# Side-chain swaps in a minibinder against a response regulator receiver

An aspartate on a loop marks one edge of the site studied here, placing a negative charge beside a largely hydrophobic surface of helices and loops. The target is a response regulator receiver from Bacteria candidate phyla, and the binder is a 74-residue minibinder. All structures and binding effects described here are model predictions and should not be taken as experimental findings.

Target sequence: MKAQLSISPCQRITWDKNMKKVLIIDDDLSILEAMKLAVEMHGYQVVTLSNAEDAEARVIQVKPDIVLLDVLLSGIDGRDIAYKIKKDPNTKTIPVIMLSASPQTDRSSRDFGADDFLAKPFELHELFKLIDKYLKV

Starting design: MEEEKLEEAVRKLRQKLDELEEAARAFSNPDPGPGLPPPPPPPGGPPRFYIRFKKAFFRNVYEYLLKILKERKQ

Predicted starting complex, target first:
């Protein structure tokens, strides 16, 4: 059994003593790296994913506190990913923010359950404000 | 992040911005600020909106990190 036998009951209190975790899904590697740097400097832990086919499994594995998800992913509609995240009981409580060049069209085309949209082009302070809205209690 | 690693990140972002500015020149008239028309863009390149978005985004990140770096050196 456990290497964790030294853990006291106080350490089992579900305090999030770690930084909140942001998962960013975008197939553009240079965007991912720059966004990761900016969000990390703003104060969050960041995991990036460039292969959208792995998205559902990676969300379960990573257990992020919020997902930032590009609508346009090489041959994949990011709204389908958001729908699957919100359908799965293991992940449906995780906020999902869509990054979209056409948020009115993307929001209205069908109900896929995303929690919010950020219009491209955006300023970093707009991105930070949205992340903070969902992660600061 | 250690200051030395932040300085390296700022330098890499400046380099990426220079690359994007060169790519934007290939798509004539990226912004009227320079005063000289750029050469015509090569065919088959990324859409103009995507290049302009990336340039604006990387500039925003560069300026954000540069501001943090300057504040730490005070």
């Amino acid at each position: 059994m456990k290497a964790q036998l030294s853990i006291s009951p106080c350490q089992r209190i579900t305090w999030d003593k770690n930084m909140k975790k942001v998962l960013i899904i975008d197939d553009d590697l240079s965007i991912l790296e720059a966004m990761k740097l900016a969000v990390e400097m703003h104060g969050y832990q960041v995991v990036t994913l460039s292969n959208a086919e792995d998205a559902e499994a990676r969300v379960i594995q990573v257990k992020p506190d919020i997902v930032l998800l590009d609508v346009l992913l090489s041959g994949i509609d990011g709204r389908d990913i958001a729908y699957k995240i919100k359908k799965d009981p293991n992940t449906k409580t995780i906020p999902v923010i869509m990054l979209s060049a056409s948020p009115q069209t993307d929001r209205s085309s069908r109900d896929f359950g995303a929690d919010d949209f950020l219009a491209k082009p955006f300023e970093l302070h707009e991105l930070f404000k949205l992340i903070d809205k969902y992660l600061k209690v | 992040m250690e200051e030395e690693k932040l300085e390296e990140a700022v330098r890499k972002l400046r380099q990426k911005l220079d690359e994007l500015e060169e790519a934007a020149r290939a798509f004539s008239n990226p912004d009227p600020g320079p005063g000289l028309p750029p050469p015509p863009p090569p065919p088959g390149g990324p859409p103009r909106f995507y290049i302009r978005f990336k340039k604006a985004f990387f500039r925003n990140v560069y300026e954000y990190l540069l501001k943090i770096l300057k504040e730490r050196k005070q």

The binder initially meets the target mainly through its second helix. Its Y50 and K54 engage that aspartate, target D28, while F53 and N60 lie along the target's loop from K120 to E123. Binder F57, F58, V61, Y64, L65 and I68 cover a hydrophobic stretch that includes target I31, A34, L37, M41 and L124. Every swap is in the binder, and each variant is made from and compared with the working design, the best so far.

## L13M+F53G+Y64F+L65F

The interface after L13M+F53G+Y64F+L65F is predicted to be less stable, and the variant is set aside. F53 lies against target K120 and P121, whereas glycine only grazes P121. M13 settles against target A34, F64 keeps the tyrosine's partners, and F65 adds target A38. The binder shifts, however, and despite some new polar contacts loses hydrogen bonds to target D28, S30 and E123. Removing the ring at 53 is one plausible cause.

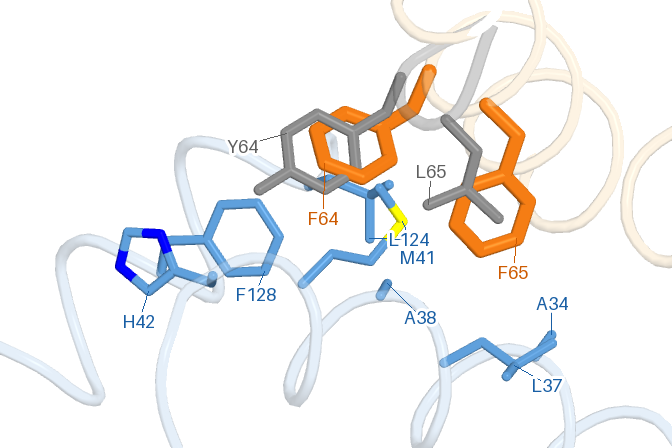
Y64F and L65F near target L37, A38, M41 and F128, with old side chains in gray, new ones in orange and target residues in blue. Dashes in these pictures mark polar contacts in a single prediction; the text counts only contacts that most of the models share.

## L6V+F49I+F58L+L65K

In predicted binding, the L6V+F49I+F58L+L65K variant is severely impaired and is dropped. The model cannot place it reliably, so only the old contacts offer clues. L6 and F49 have little or no contact, and F58 covers target S30, I31 and A34. L65 rests on target L37 and M41, a hydrophobic surface likely to suit a charged lysine poorly.

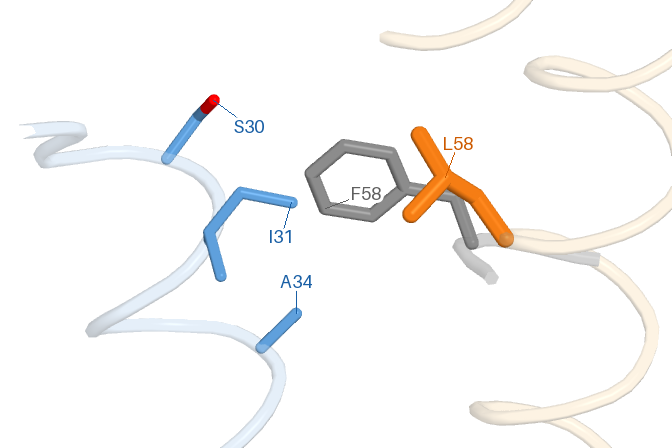
F58L beside target S30, I31 and A34, with the variant superimposed on the earlier design's pose.

## F58L+N60Q+Y64F+K73R

The model predicts that F58L+N60Q+Y64F+K73R strengthens the interface, and this becomes the working design. Q60, one methylene longer than asparagine, gives up a hydrogen bond to target E123 but bonds to the backbone of both F122 and L124. F64, lacking the hydroxyl, adds target M41 to its contacts with A38, L124 and F128. L58 retains only target S30, and position 73 stays clear. The changes at 60 and 64 are plausible contributors, though neither is isolated.

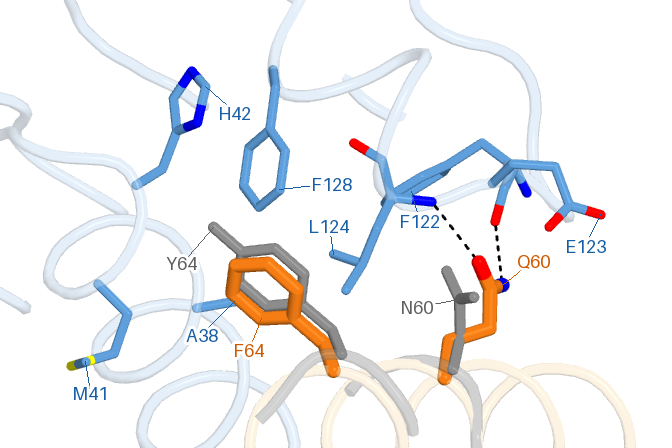
Y64F and N60Q against target A38, M41, F122, E123, L124 and F128.

## K54G+F64A+R72Y

After K54G+F64A+R72Y, the modelled interface is far less stable, and the swaps are discarded. No dependable bound arrangement emerges. Glycine removes the salt bridge to target D28 and favors a helix less than lysine does, while alanine cannot fill the ring's space among target A38, M41, L124 and F128. Either loss could matter more than replacing R72, which only brushes target M41.

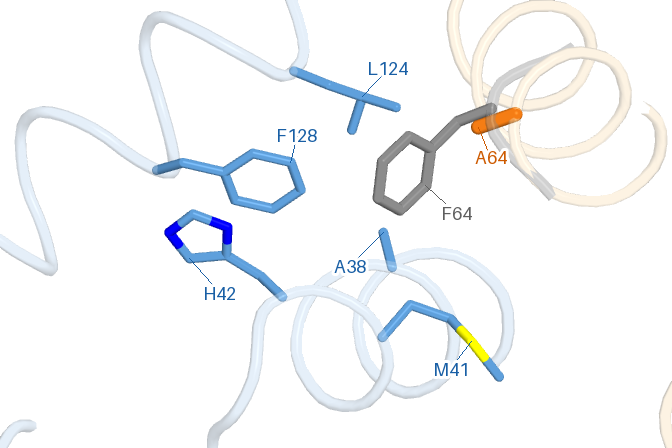
F64A amid target A38, M41, L124 and F128.

## R25K+R52D+F53W

Binding of the R25K+R52D+F53W variant is predicted to be essentially unchanged, so the working design stands. Positions 25 and 52 make no lasting contact before or after. W53 keeps target K120, P121 and F122 and reaches I31, while binder F57 loses target A34. There appears to be room for a larger ring at 53, without evident benefit.

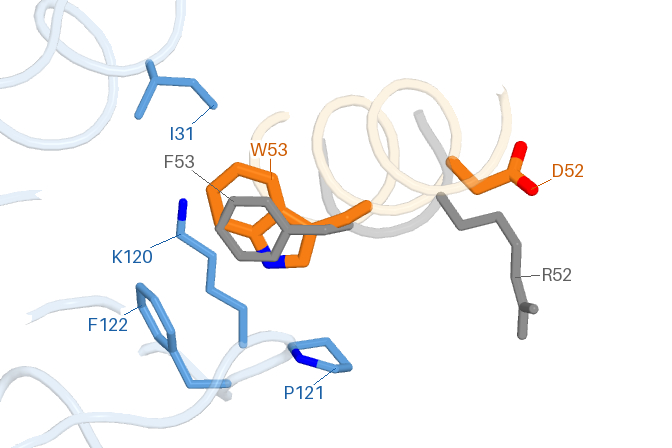
F53W and R52D, shown with target I31, K120, P121 and F122.

## K5G+E22I+P34M+P38A

According to the model, K5G+E22I+P34M+P38A leaves the interface about as strong, and it is not adopted. These first-helix and loop positions do not engage the target in either form, which probably explains the tolerance. Binder F49 gains contact with target K120 and P121, to no apparent advantage.

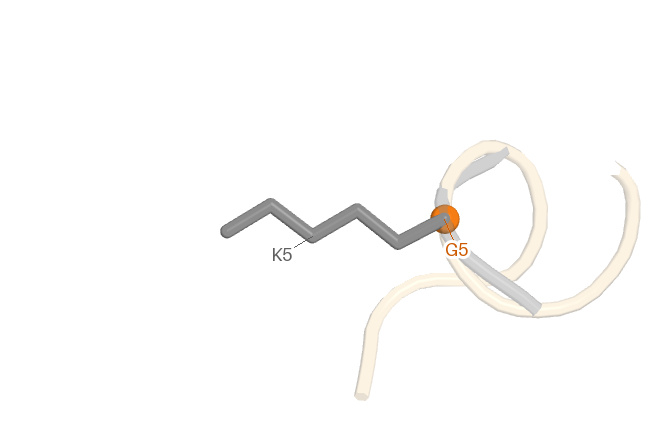
K5G, with no target residue near enough to be drawn.

## F49W+Q60R+V61L

The interface following F49W+Q60R+V61L is expected to be much less stable, and the variant is rejected. Its position on the target is unresolved. F49 only skims target A101, but Q60 bonds to the target backbone, and arginine may not reproduce the geometry of its amide. V61 sits among target A34, A38 and L124, where a larger leucine could hold the helix away.

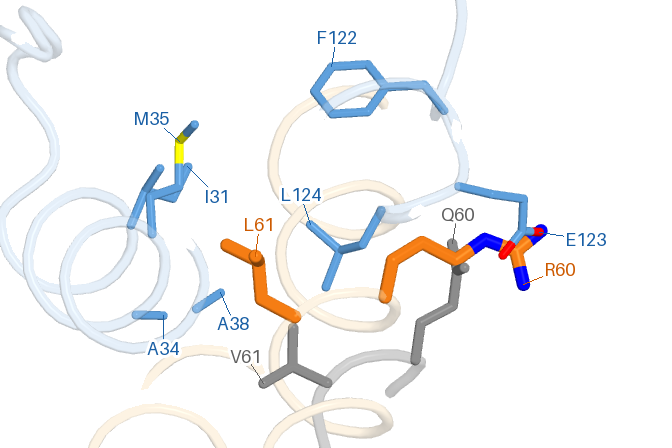
V61L and Q60R near target A34, A38, F122, E123 and L124.

## K12R+L58I+F64D

For predicted binding, the K12R+L58I+F64D variant is greatly impaired and goes no further. R12 forms a new salt bridge with target E33, and I58 trades target S30 for I31 as the binder shifts. D64 keeps L124 but loses the target's A38, M41 and F128. A short carboxylate is costly to bury and covers little hydrophobic surface, making it the likeliest cause.

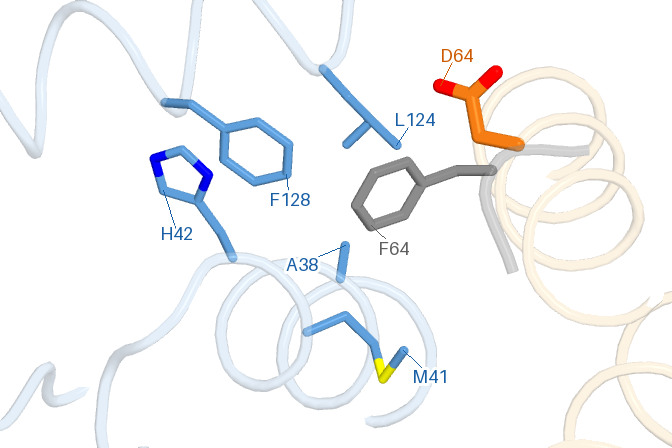
F64D facing target A38, M41, L124 and F128.

## F49Y+L58V+F64L

The model suggests that F49Y+L58V+F64L roughly preserves the interface's strength, and the working design is retained. Y49 loses a marginal contact with target A101, and V58 leaves target S30 and only grazes A34. L64 misses M41 but still meets the target's A38, L124 and F128. In this combination, a sizeable aliphatic side chain can apparently stand in for the ring.

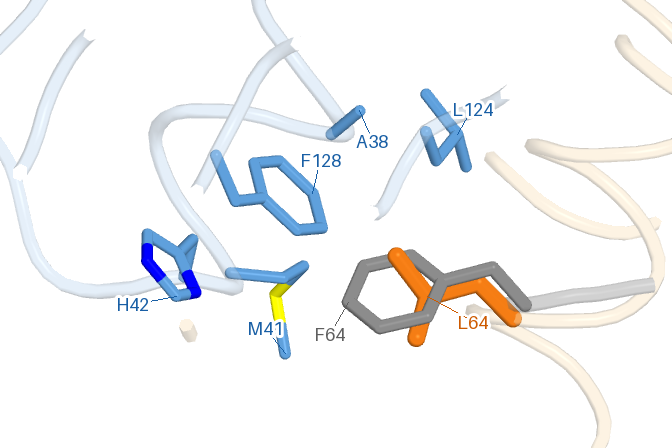
F64L beside target A38, M41, L124 and F128.

## K12E+Y50W+F53Y+F57I

With K12E+Y50W+F53Y+F57I, the interface is computed to be about as stable as before, and nothing is carried forward. Y53 keeps the ring's contacts and adds target I31. Yet E12 brings like charge near target E33, W50 loses the hydrogen bond to target D28, and I57 retains I31 and F122 while releasing the target's A34, M35 and L124. The contacts do not explain why these losses cost so little.

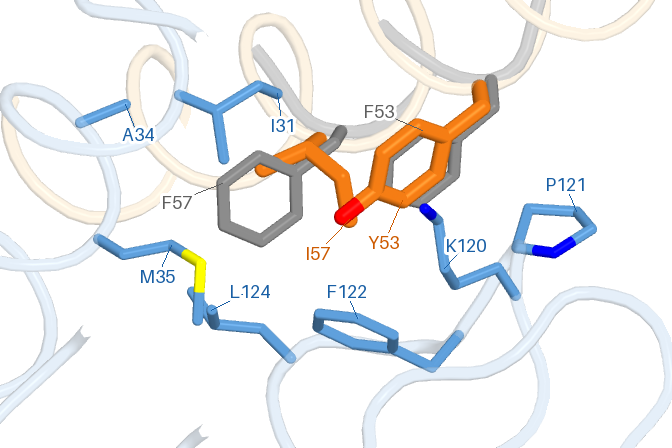
F53Y and F57I near target I31, A34, M35, P121 and F122.

## K16Q+Y62R+L66K

Predicted binding of the K16Q+Y62R+L66K variant is improved, making it the new working design. Q16 brushes target S30 as lysine did, and positions 62 and 66 remain off the interface. Binder L6 now rests on target M41, but the contacts hardly account for the gain. Charged side chains at 62 and 66 may simply suit positions that have no target surface to cover.

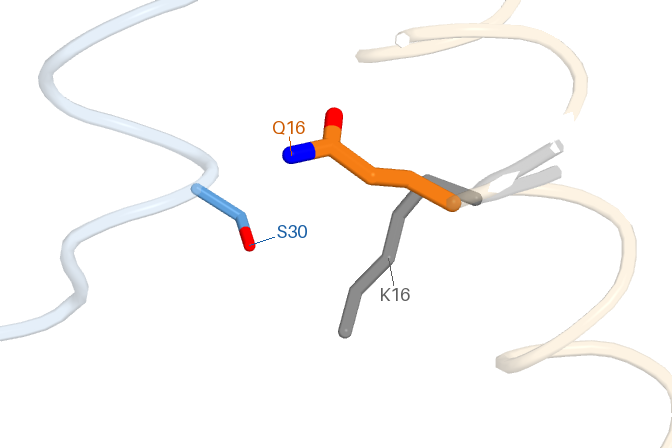
K16Q next to target S30.

## M1E+F53L+L58I+F64H

The model has M1E+F53L+L58I+F64H weakening the interface sharply, so it is abandoned. E1 lets go of target L37 and M41, L53 keeps only P121 from the target's loop, and I58 makes just glancing contacts. The smaller, more polar H64 holds target L124 and F128 but loses A38 and M41. Hydrophobic coverage thins in several places, and the losses probably add up.

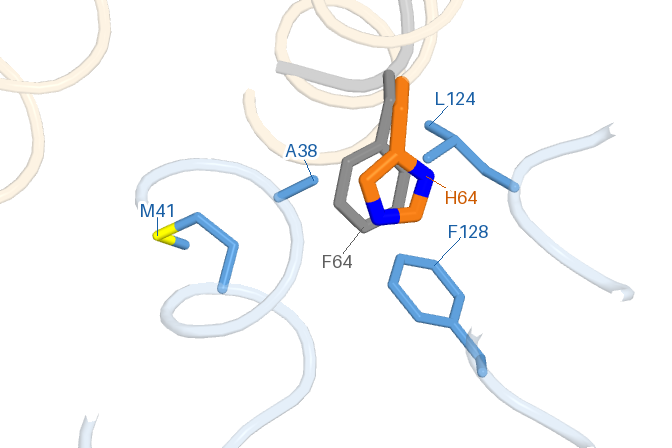
F64H among target A38, M41, L124 and F128.

## M1I+Q16S+L65F

The predicted interface after M1I+Q16S+L65F is less stable, and the working design stays. I1 loses target L37 and M41, and S16 no longer reaches target S30. F65 presses against target L37 and A38, where leucine lightly touched L37 and M41. Meanwhile, binder F57 loses target A34 and Q60 loses its packing against target L124, suggesting that the added bulk may disturb how the helix sits.

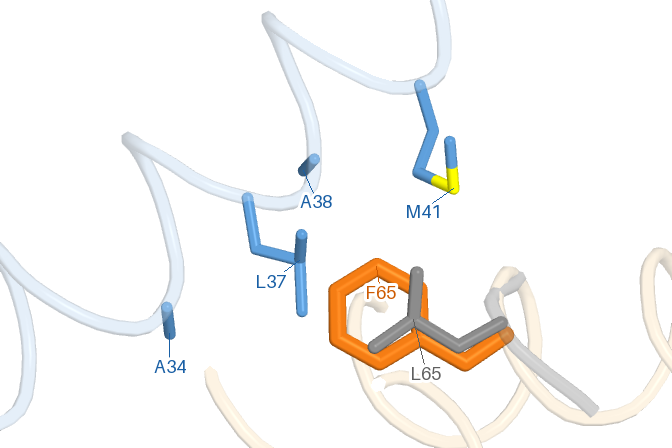
L65F near target A34, L37, A38 and M41.

## E3I+E21A+I68V

The E3I+E21A+I68V variant is expected to bind about equally well and is not taken up. Positions 3 and 21 stay away from the target. V68 preserves isoleucine's contact with target M41, so a slightly smaller hydrophobic side chain seems sufficient here.

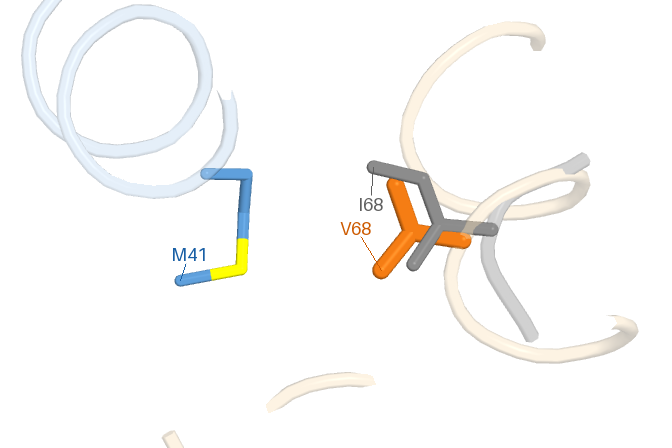
I68V against target M41.

## L6Y+F49K+L65Y+E71S

In the model, L6Y+F49K+L65Y+E71S greatly weakens the interface, and it is discarded. Y6 maintains contact with target M41, K49 loses target A101, and position 71 remains free. Y65 lies more firmly against target L37 and M41 and hydrogen-bonds to the L37 backbone, but binder F57 loses target I31. Crowding by the tyrosines is possible, although the contacts do not explain so large a decline.

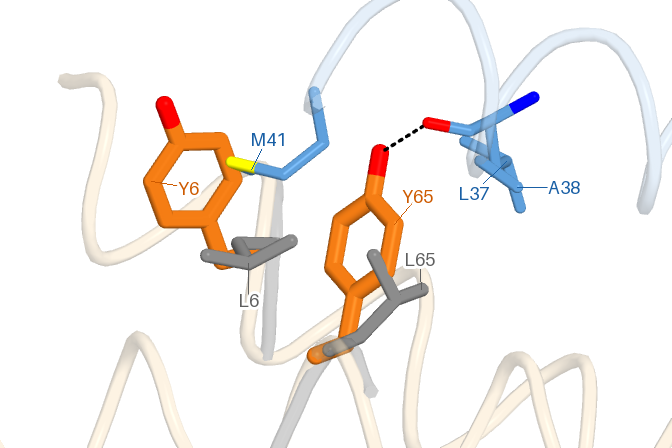
L65Y and L6Y around target L37, A38 and M41.

## K54N+Q60W+F64M+L65M

The interface after K54N+Q60W+F64M+L65M is predicted to be far less stable, and the swaps are not kept. The model finds no convincing placement. Neutral asparagine cannot form a salt bridge with target D28, and tryptophan lacks the amide that bonds to the backbone of target F122 and L124. The methionines remain hydrophobic, but their effects cannot be separated from these changes.

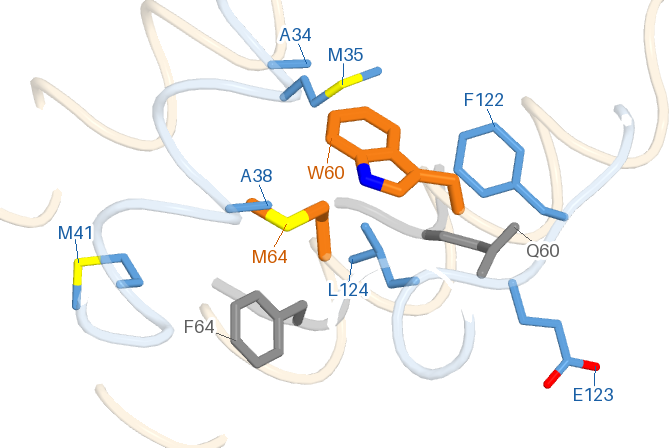
Q60W and F64M near target A38, M41, F122 and L124, with the variant overlaid on the earlier design's pose.

## F53M+K54R+E71N

In computed binding, the F53M+K54R+E71N variant is impaired and is set aside. R54 preserves the salt bridge to target D28, although binder Y50 loses its hydrogen bond there. M53 keeps target K120 but releases P121 and F122, and position 71 makes no contact. A flexible chain probably covers this loop less well than a flat ring, though arginine may share responsibility.

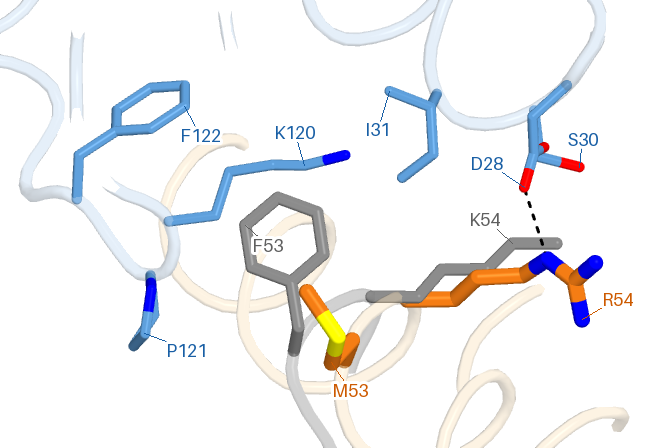
K54R and F53M near target D28, I31, K120, P121 and F122.

## P30R+P43A+E71A

The model predicts that P30R+P43A+E71A leaves the interface much as it was, so the working design remains. Neither loop position nor position 71 holds the target before or after. Binder F49 picks up target K120 and P121, again without a discernible benefit.

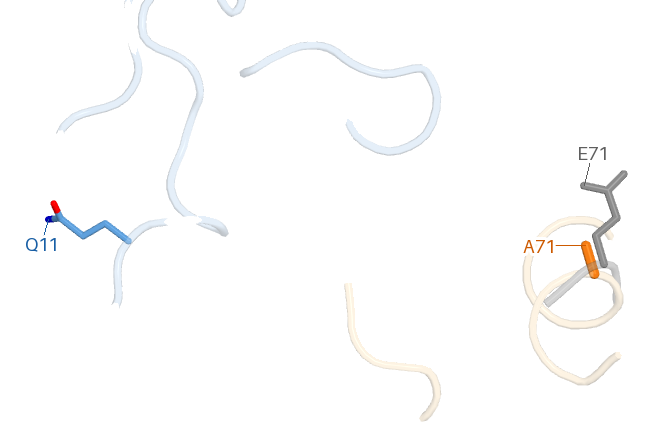
E71A, shown with target Q11.

## The resulting design

The best design overall combines F58L+N60Q+Y64F+K73R with K16Q+Y62R+L66K. Its interface is confidently modelled, and its predicted binding is far better than that of the starting design.

Final sequence: MEEEKLEEAVRKLRQQLDELEEAARAFSNPDPGPGLPPPPPPPGGPPRFYIRFKKAFLRQVREFLKKILKERRQ

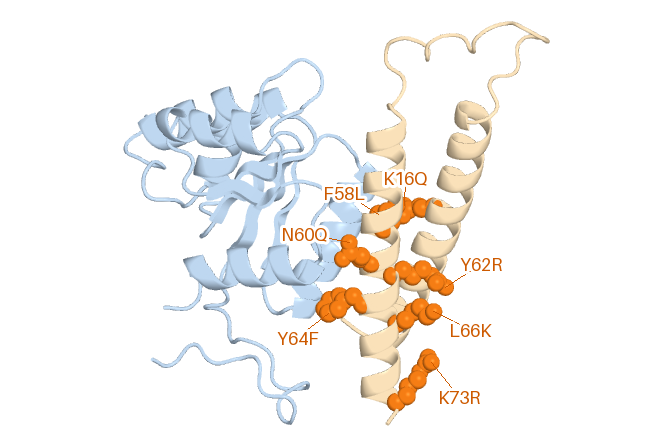
The final complex, with the target in pale blue, the binder in pale orange and side chains that differ from the start as orange spheres.

## What the target asks of a binder

The predictions favor a helix with a hydrophobic face and well-placed polar anchors, although grouped swaps make each preference an inference. The favored anchors are lysine at binder position 54, paired with target D28, and glutamine at 60, bonded to the backbone of target F122 and L124.

Position 53 suits an aromatic ring over target K120, P121 and F122, with phenylalanine, tyrosine and tryptophan all tolerated. Position 64 suits phenylalanine, or alternatively leucine, against target A38, L124 and F128. Between them, binder F57 and the compact V61 cover the hydrophobic center, with isoleucine tolerated at 57. Modest hydrophobic side chains at binder positions 1, 6, 65 and 68 line the surface around target L37 and M41, while 62 and 66 accept positive charges.

The predictions argue against non-aromatic residues at 53, loss of charge at 54, bulky replacements at 60 or 61, small or polar residues at 64, and rings or charge at 65. A new salt bridge or hydrogen bond at the margin is not expected to make up for disturbing these positions.